Researcher: The target is the DNA repair protein RadC, from Pseudomonadota. Its sequence, possibly a single domain, is: MGISITVADGVAPEAMSCAEEDRVIERAMQILDRRLFTREGSLLNPLQVGSYLKMKLAAVDHEVFAVVFLDNKHQILKFEVLFHGCINDVRVHPRQIIKRALAHNASALIVAHNHPSGCALPSEDDRRLTRHLKNALELMEMRLLDHIIVAAGSPLSMAERGML

Our 65-residue minibinder starts as: SPNAEDARTMELFVEWIHRKQGISKENLIIFVDILINAARKQGNKELEKAFEELKEKVKRWPPLQ

The two are predicted to dock like this:
Amino acid sequence: MGISITVADGVAPEAMSCAEEDRVIERAMQILDRRLFTREGSLLNPLQVGSYLKMKLAAVDHEVFAVVFLDNKHQILKFEVLFHGCINDVRVHPRQIIKRALAHNASALIVAHNHPSGCALPSEDDRRLTRHLKNALELMEMRLLDHIIVAAGSPLSMAERGML
Amino acid sequence: SPNAEDARTMELFVEWIHRKQGISKENLIIFVDILINAARKQGNKELEKAFEELKEKVKRWPPLQ
């Protein structure tokens, strides 16, 4: 373990502490994606899925919609943030989700979005989107396993609530 | 070593989440357990041990205000 002061050329003093945080976050995401949650790092129970997604989205300060693409054994193929902005401003497009799922050769998906304002309860728009996405995926012989809402408290699984 | 550097990076990340995002120790312990299991499944004993040590550190952190 090397403890050293890293000098970054051209970094303003105020940006340096934020820049160090950003580098740590970026490296942590790379470690998660490339070393720890490869094909063999499957997330099979709701508690693990919720914790994983909460950590992957922890640094995001705005609403996003993200997808975990899974193979037929439910092992993680890829995590992607696909849409930025709240659901009421930027429509989540099942076509784009399906396009990415096909590109990754996914058999199943878990989707997530965050509520930075702190409430994990799904809106009616969340529920409608979830139903539409589930139906579209089934036509493509893919499964929507869950929709996880990430907030300040415990993440909410729509599947556990019977809303899938 | 690369494993020690990765473990340190994950410790800094977990600490940042706790302090800056207000995530409880209970949620962080669940996350660290996921990291331990991933390292174990890959046969990486050095990283697994480092994450087990991180779990014990998190247990000893003071609670959020």

What is the site like?

Modeller: It is largely helical. The target's hydrophobic I25, A28, I31, L32, L36 and M55 are bordered by charged E21, R35 and K54. All structures and effects of sequence changes are computed, not measured. Each candidate is compared with the reference, the best design so far.

Researcher: Are D6T and F13Y, in helix 1, likely to make the binder stickier?

Modeller: No, likely unchanged, so the reference stays. T6 trades the salt bridge with target R35 for a hydrogen bond. Y13 keeps phenylalanine's packing on target I25, A28 and M29, and hydrogen-bonds to M55's backbone instead of packing there.

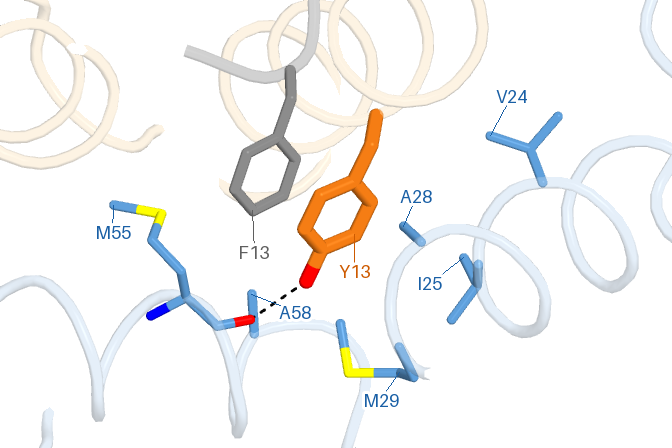
F13Y near target I25, A28, M29 and M55, with the old side chain gray, the new orange and target residues blue. Only one of the repeated predictions is pictured each time, with dashes for its possible hydrogen bonds; only those that persist from model to model count as bonds in the text.

Researcher: How do L47Y and F51L, in helix 3, look for binding?

Modeller: Unremarkable, with predicted binding unchanged, and neither is kept. L47 only grazes target L36, whereas Y47 rests against R35. Shrinking F51 removes its contact with L36, so gain and loss may cancel.

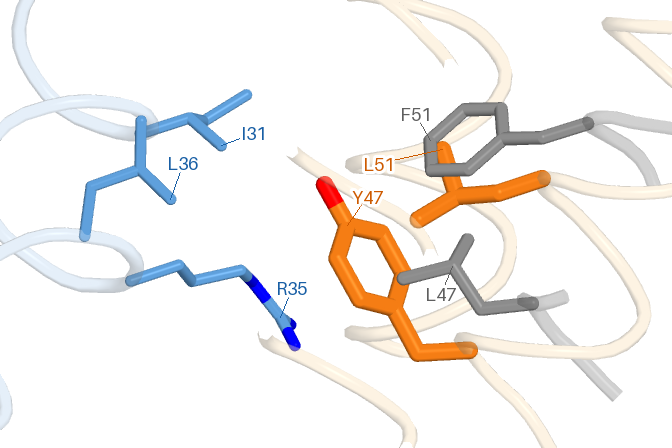
L47Y and F51L near target R35 and L36.

Researcher: Does A38D, in helix 2, retain, exceed or fall short of the reference's binding?

Modeller: It is predicted to retain it, and we keep alanine. Either residue sits against target L36, and the added charge finds no partner.

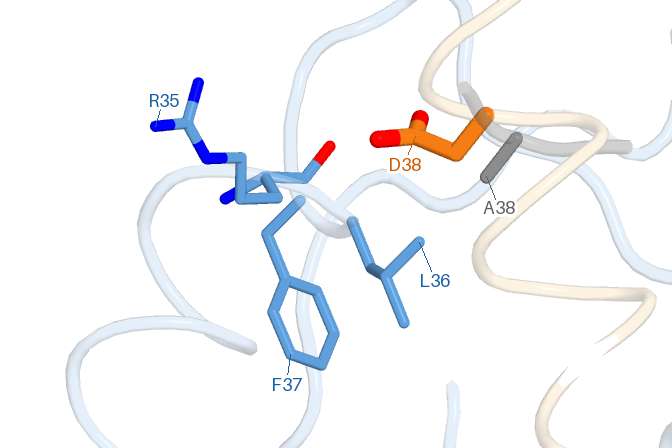
A38D near target L36 and F37.

Researcher: Are A38Q and K41I, both in helix 2, likely to make it stickier?

Modeller: Yes, likely stickier, and this becomes the reference. Q38 keeps the contact with target L36, reaches F37 and hydrogen-bonds to L36's backbone, as binder Q42 now does too. I41 gives up lysine's bond to target E40's backbone. Glutamine's long reach and amide plausibly help, though the replacements arrive together.

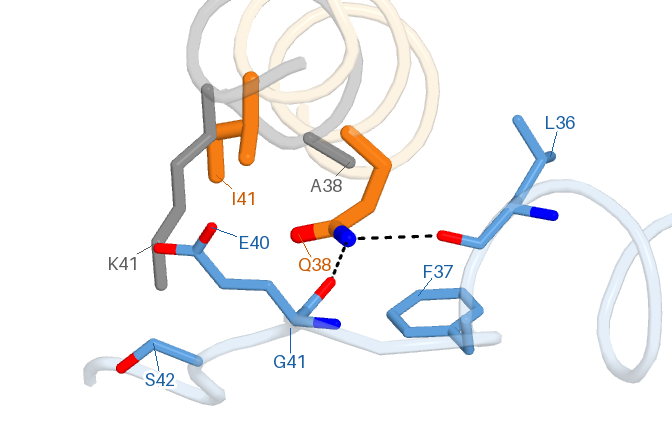
A38Q and K41I near target L36, F37 and E40.

Researcher: How does D6W look?

Modeller: Very poor; predicted binding deteriorates sharply, so D6 stays. Aspartate lies against target I31 and pairs with R35, while the tryptophan candidate has no reliable placement. Lost charge and added bulk could both matter.

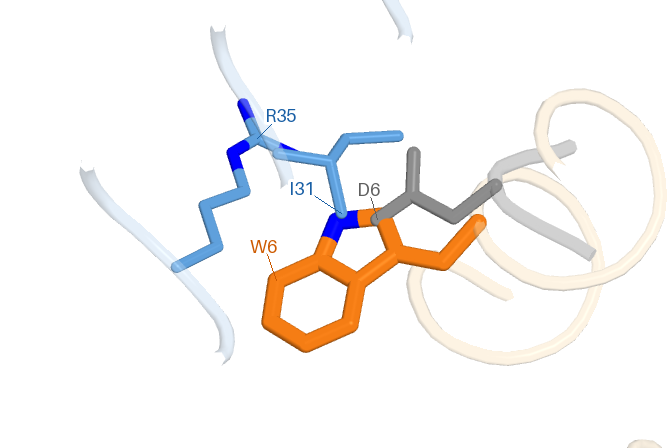
D6W near target I31 and R35.

Researcher: Where do M10F and R19W, in helix 1, stand against the reference?

Modeller: They fall short in predicted binding and are dropped. F10 keeps methionine's contacts with target A28, I31 and L32 and adds L36. R19 only brushes target I3 and S4, while W19 settles on A12 and P13. Binder D6 and I17 lose some packing, hinting that the bulk disturbs the fit.

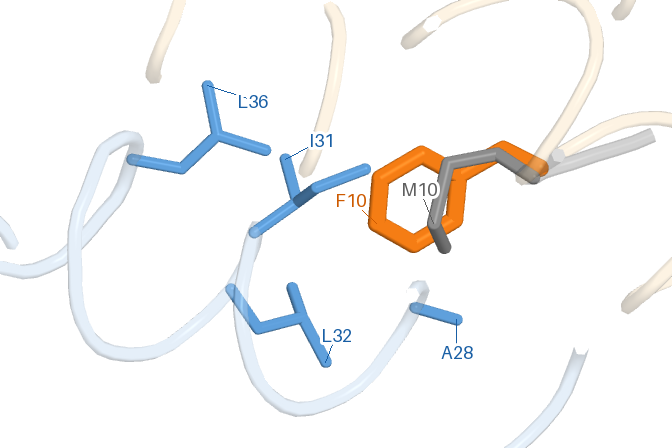
M10F near target A28, I31, L32 and L36.

Researcher: Are M10S and I41V likely to make it stickier?

Modeller: No, likely far less sticky, and both are discarded. No dependable binding arrangement emerges. I41 hardly meets target E40, so I suspect serine, too small and polar to replace methionine against target A28, I31 and L32.

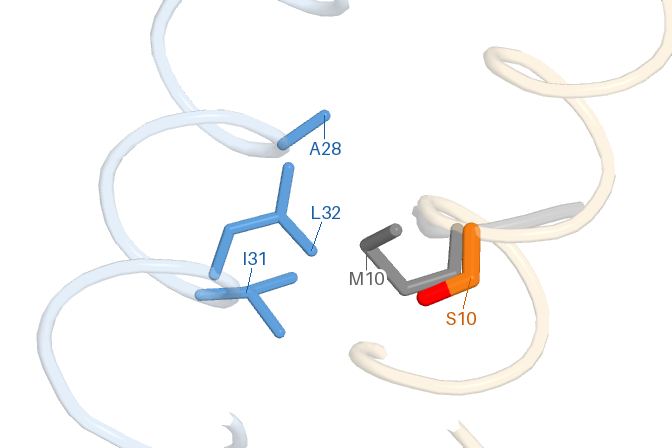
M10S near target A28, I31 and L32.

Researcher: How do Q38R and I41R look?

Modeller: Very poor; expected binding drops steeply, and the reference stays. The binder's position becomes uncertain. Q38's fit against target L36 and F37 may not survive a longer, charged residue, but R41, replacing a marginal contact with E40, could share the blame.

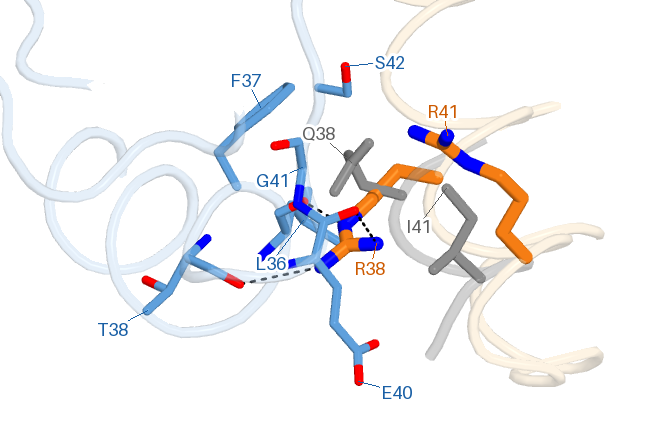
Q38R and I41R near target L36, F37 and E40.

Researcher: Do P2W, at the start of helix 1, and I30Q, in helix 2, retain the reference's binding?

Modeller: They are predicted to fall short, so neither stays. W2 covers target I31, R35 and L36, where proline only skims R35. But polar Q30 gives up isoleucine's packing on target L47, Q48 and S51. The binder shifts, and its Q38 and Q42 lose their bonds to target L36's backbone, which may outweigh the added coverage.

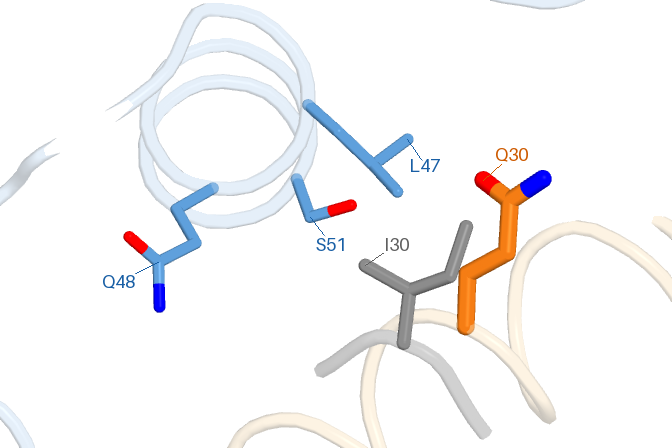
I30Q near target L47, Q48 and S51.

Researcher: Are F13D and E15P, in helix 1, likely to make it stickier?

Modeller: No, likely much less sticky, and we keep neither. The complex cannot be placed with confidence. Aspartate would put a charge into F13's hydrophobic seat among target I25, A28, M29 and M55. E15 scarcely reaches target I5, but proline could break the helix.

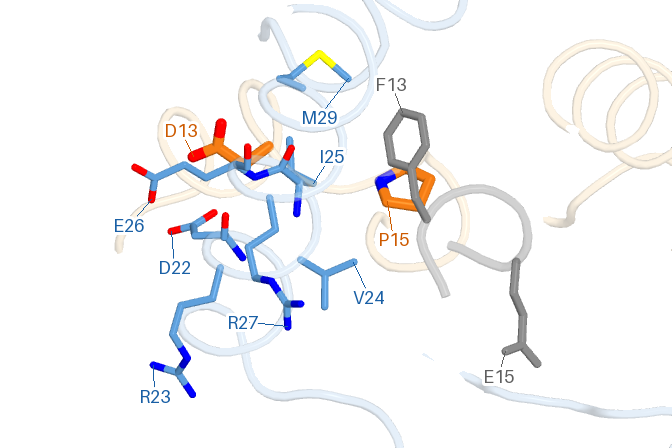
F13D and E15P laid onto the earlier design's pose, near target V24, I25 and M29.

Researcher: How do I17L and R19Q, in that same helix, look?

Modeller: Unremarkable, with modelled binding unchanged, so the reference stays. L17 keeps isoleucine's contact with target M55 but loses A58. Q19, like arginine, only grazes target I3. Both positions seem to allow some variation.

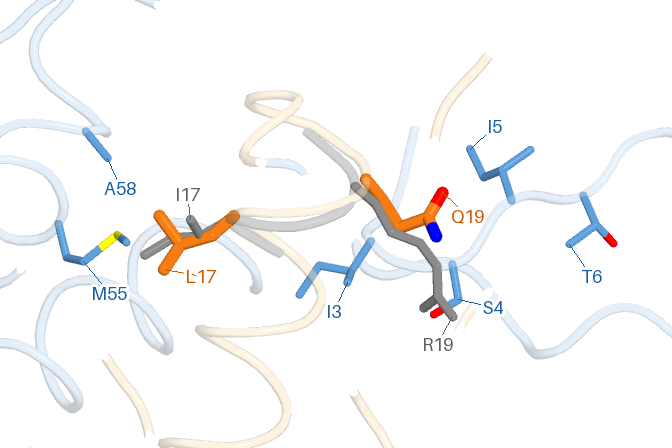
I17L and R19Q near target I3, M55 and A58.

Researcher: Does N27E, in helix 2, retain, exceed or fall short of the reference?

Modeller: It exceeds it in predicted binding and becomes the reference. Asparagine only brushes target S51, M55 and S154, while the longer, negative glutamate forms a salt bridge with K54. That probably explains the gain, even though binder F13 loses contact with target M55.

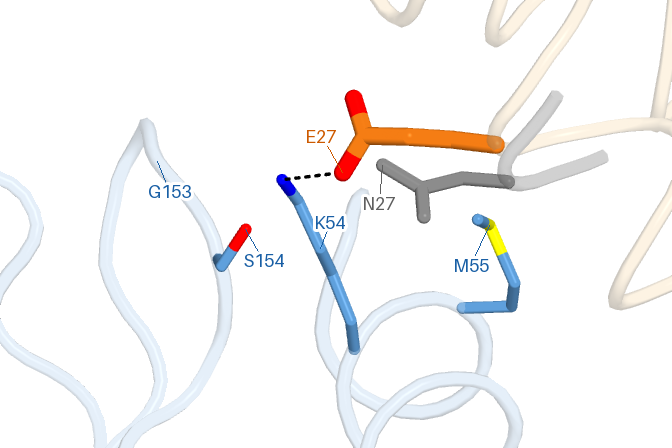
N27E near target K54, M55 and S154.

Researcher: Are W16F, in helix 1, and E27L likely to make it stickier?

Modeller: No, likely less sticky, so both are dropped. F16 still meets target E21 and I25, but loses tryptophan's hydrogen bond to E21 and its reach to A59. L27 rests on target S51, bonding to it through its own backbone, but cannot pair with K54. Either loss could contribute.

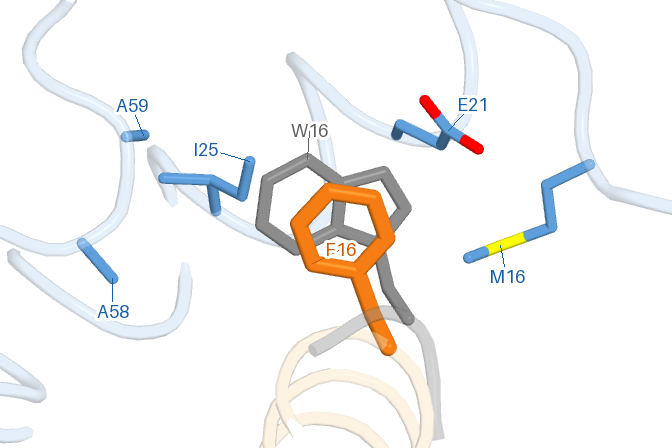
W16F near target E21, I25 and A59.

Researcher: How do D6Y and Q42F, in helices 1 and 2, look?

Modeller: Very poor; predicted binding deteriorates greatly, and the reference stays. Y6 still lies against target I31 and R35, but a hydrogen bond replaces the salt bridge. F42 packs against target R35 and L36 without glutamine's bonds to their backbones. Aromatic packing seems a poor substitute for these polar links.

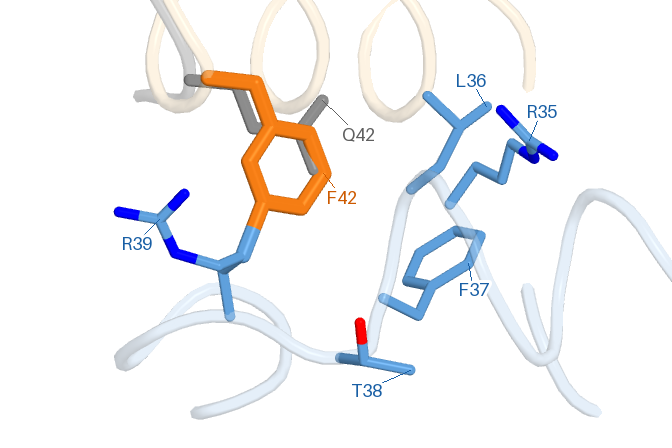
Q42F near target R35 and L36.

Researcher: Where do F13R and F31I, in helices 1 and 2, stand?

Modeller: Far short in expected binding, and neither is kept. No convincing complex is predicted. Arginine brings charge to F13's nonpolar contacts with target I25, A28 and M29, while isoleucine may not fill F31's space against L32 and M55.

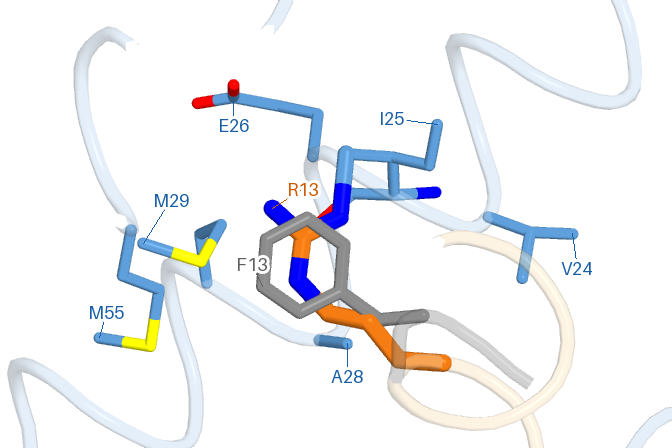
F13R near target I25, A28 and M29.

Researcher: Are I17A and I41K likely to make it stickier?

Modeller: Yes, likely stickier, making this the reference. Lysine restores the bond to target E40's backbone that isoleucine cannot make. A17 keeps target M55 but releases A58, and binder F13 regains M55, perhaps because it has more room. Binder W16 loses its hydrogen bond to target E21. Neither replacement can be credited alone.

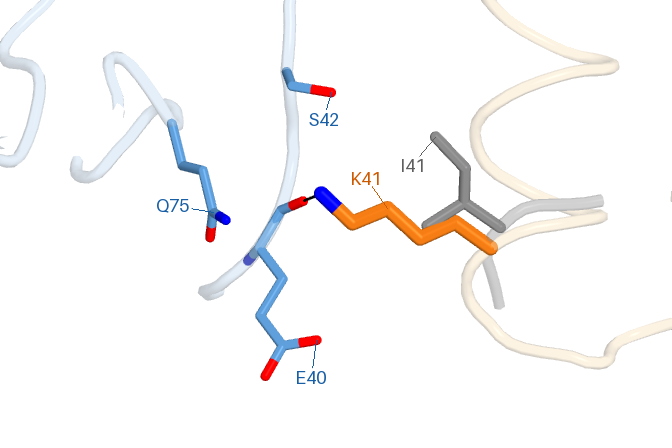
I41K near target E40 and S42.

Researcher: Which design is best overall?

Modeller: That one, with a confidently modelled interface and far better predicted binding than the start. It carries I17A, N27E and A38Q, with the original K41 restored: SPNAEDARTMELFVEWAHRKQGISKEELIIFVDILINQARKQGNKELEKAFEELKEKVKRWPPLQ

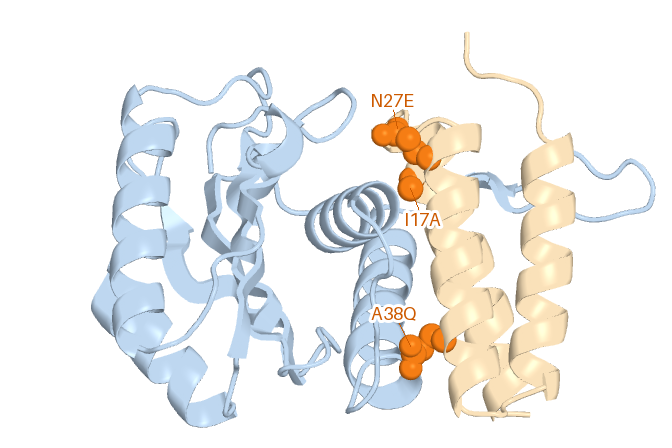
The final complex, with the target pale blue, the binder pale orange and side chains differing from the start as orange spheres.

Researcher: What does this target want from a binder?

Modeller: The predictions favor a hydrophobic centre: binder M10 against target A28, I31 and L32, an aromatic at 13 against I25 and M29, W16 against I25 and A59, I30 against L47 and S51, and F31 against L32 and M55. A small residue suffices at binder position 17.

Around it, they favor matched charges, with binder D6, K20 and E27 facing target R35, E21 and K54. Long polar side chains, binder Q38, K41 and Q42, suit the target backbone at R35, L36 and E40.

They disfavor tryptophan at binder position 6. With less certainty, because these replacements come in pairs, they also disfavor charge at 13, serine at 10, glutamine at 30, arginine at 38, phenylalanine at 42 and proline in the middle of helix 1.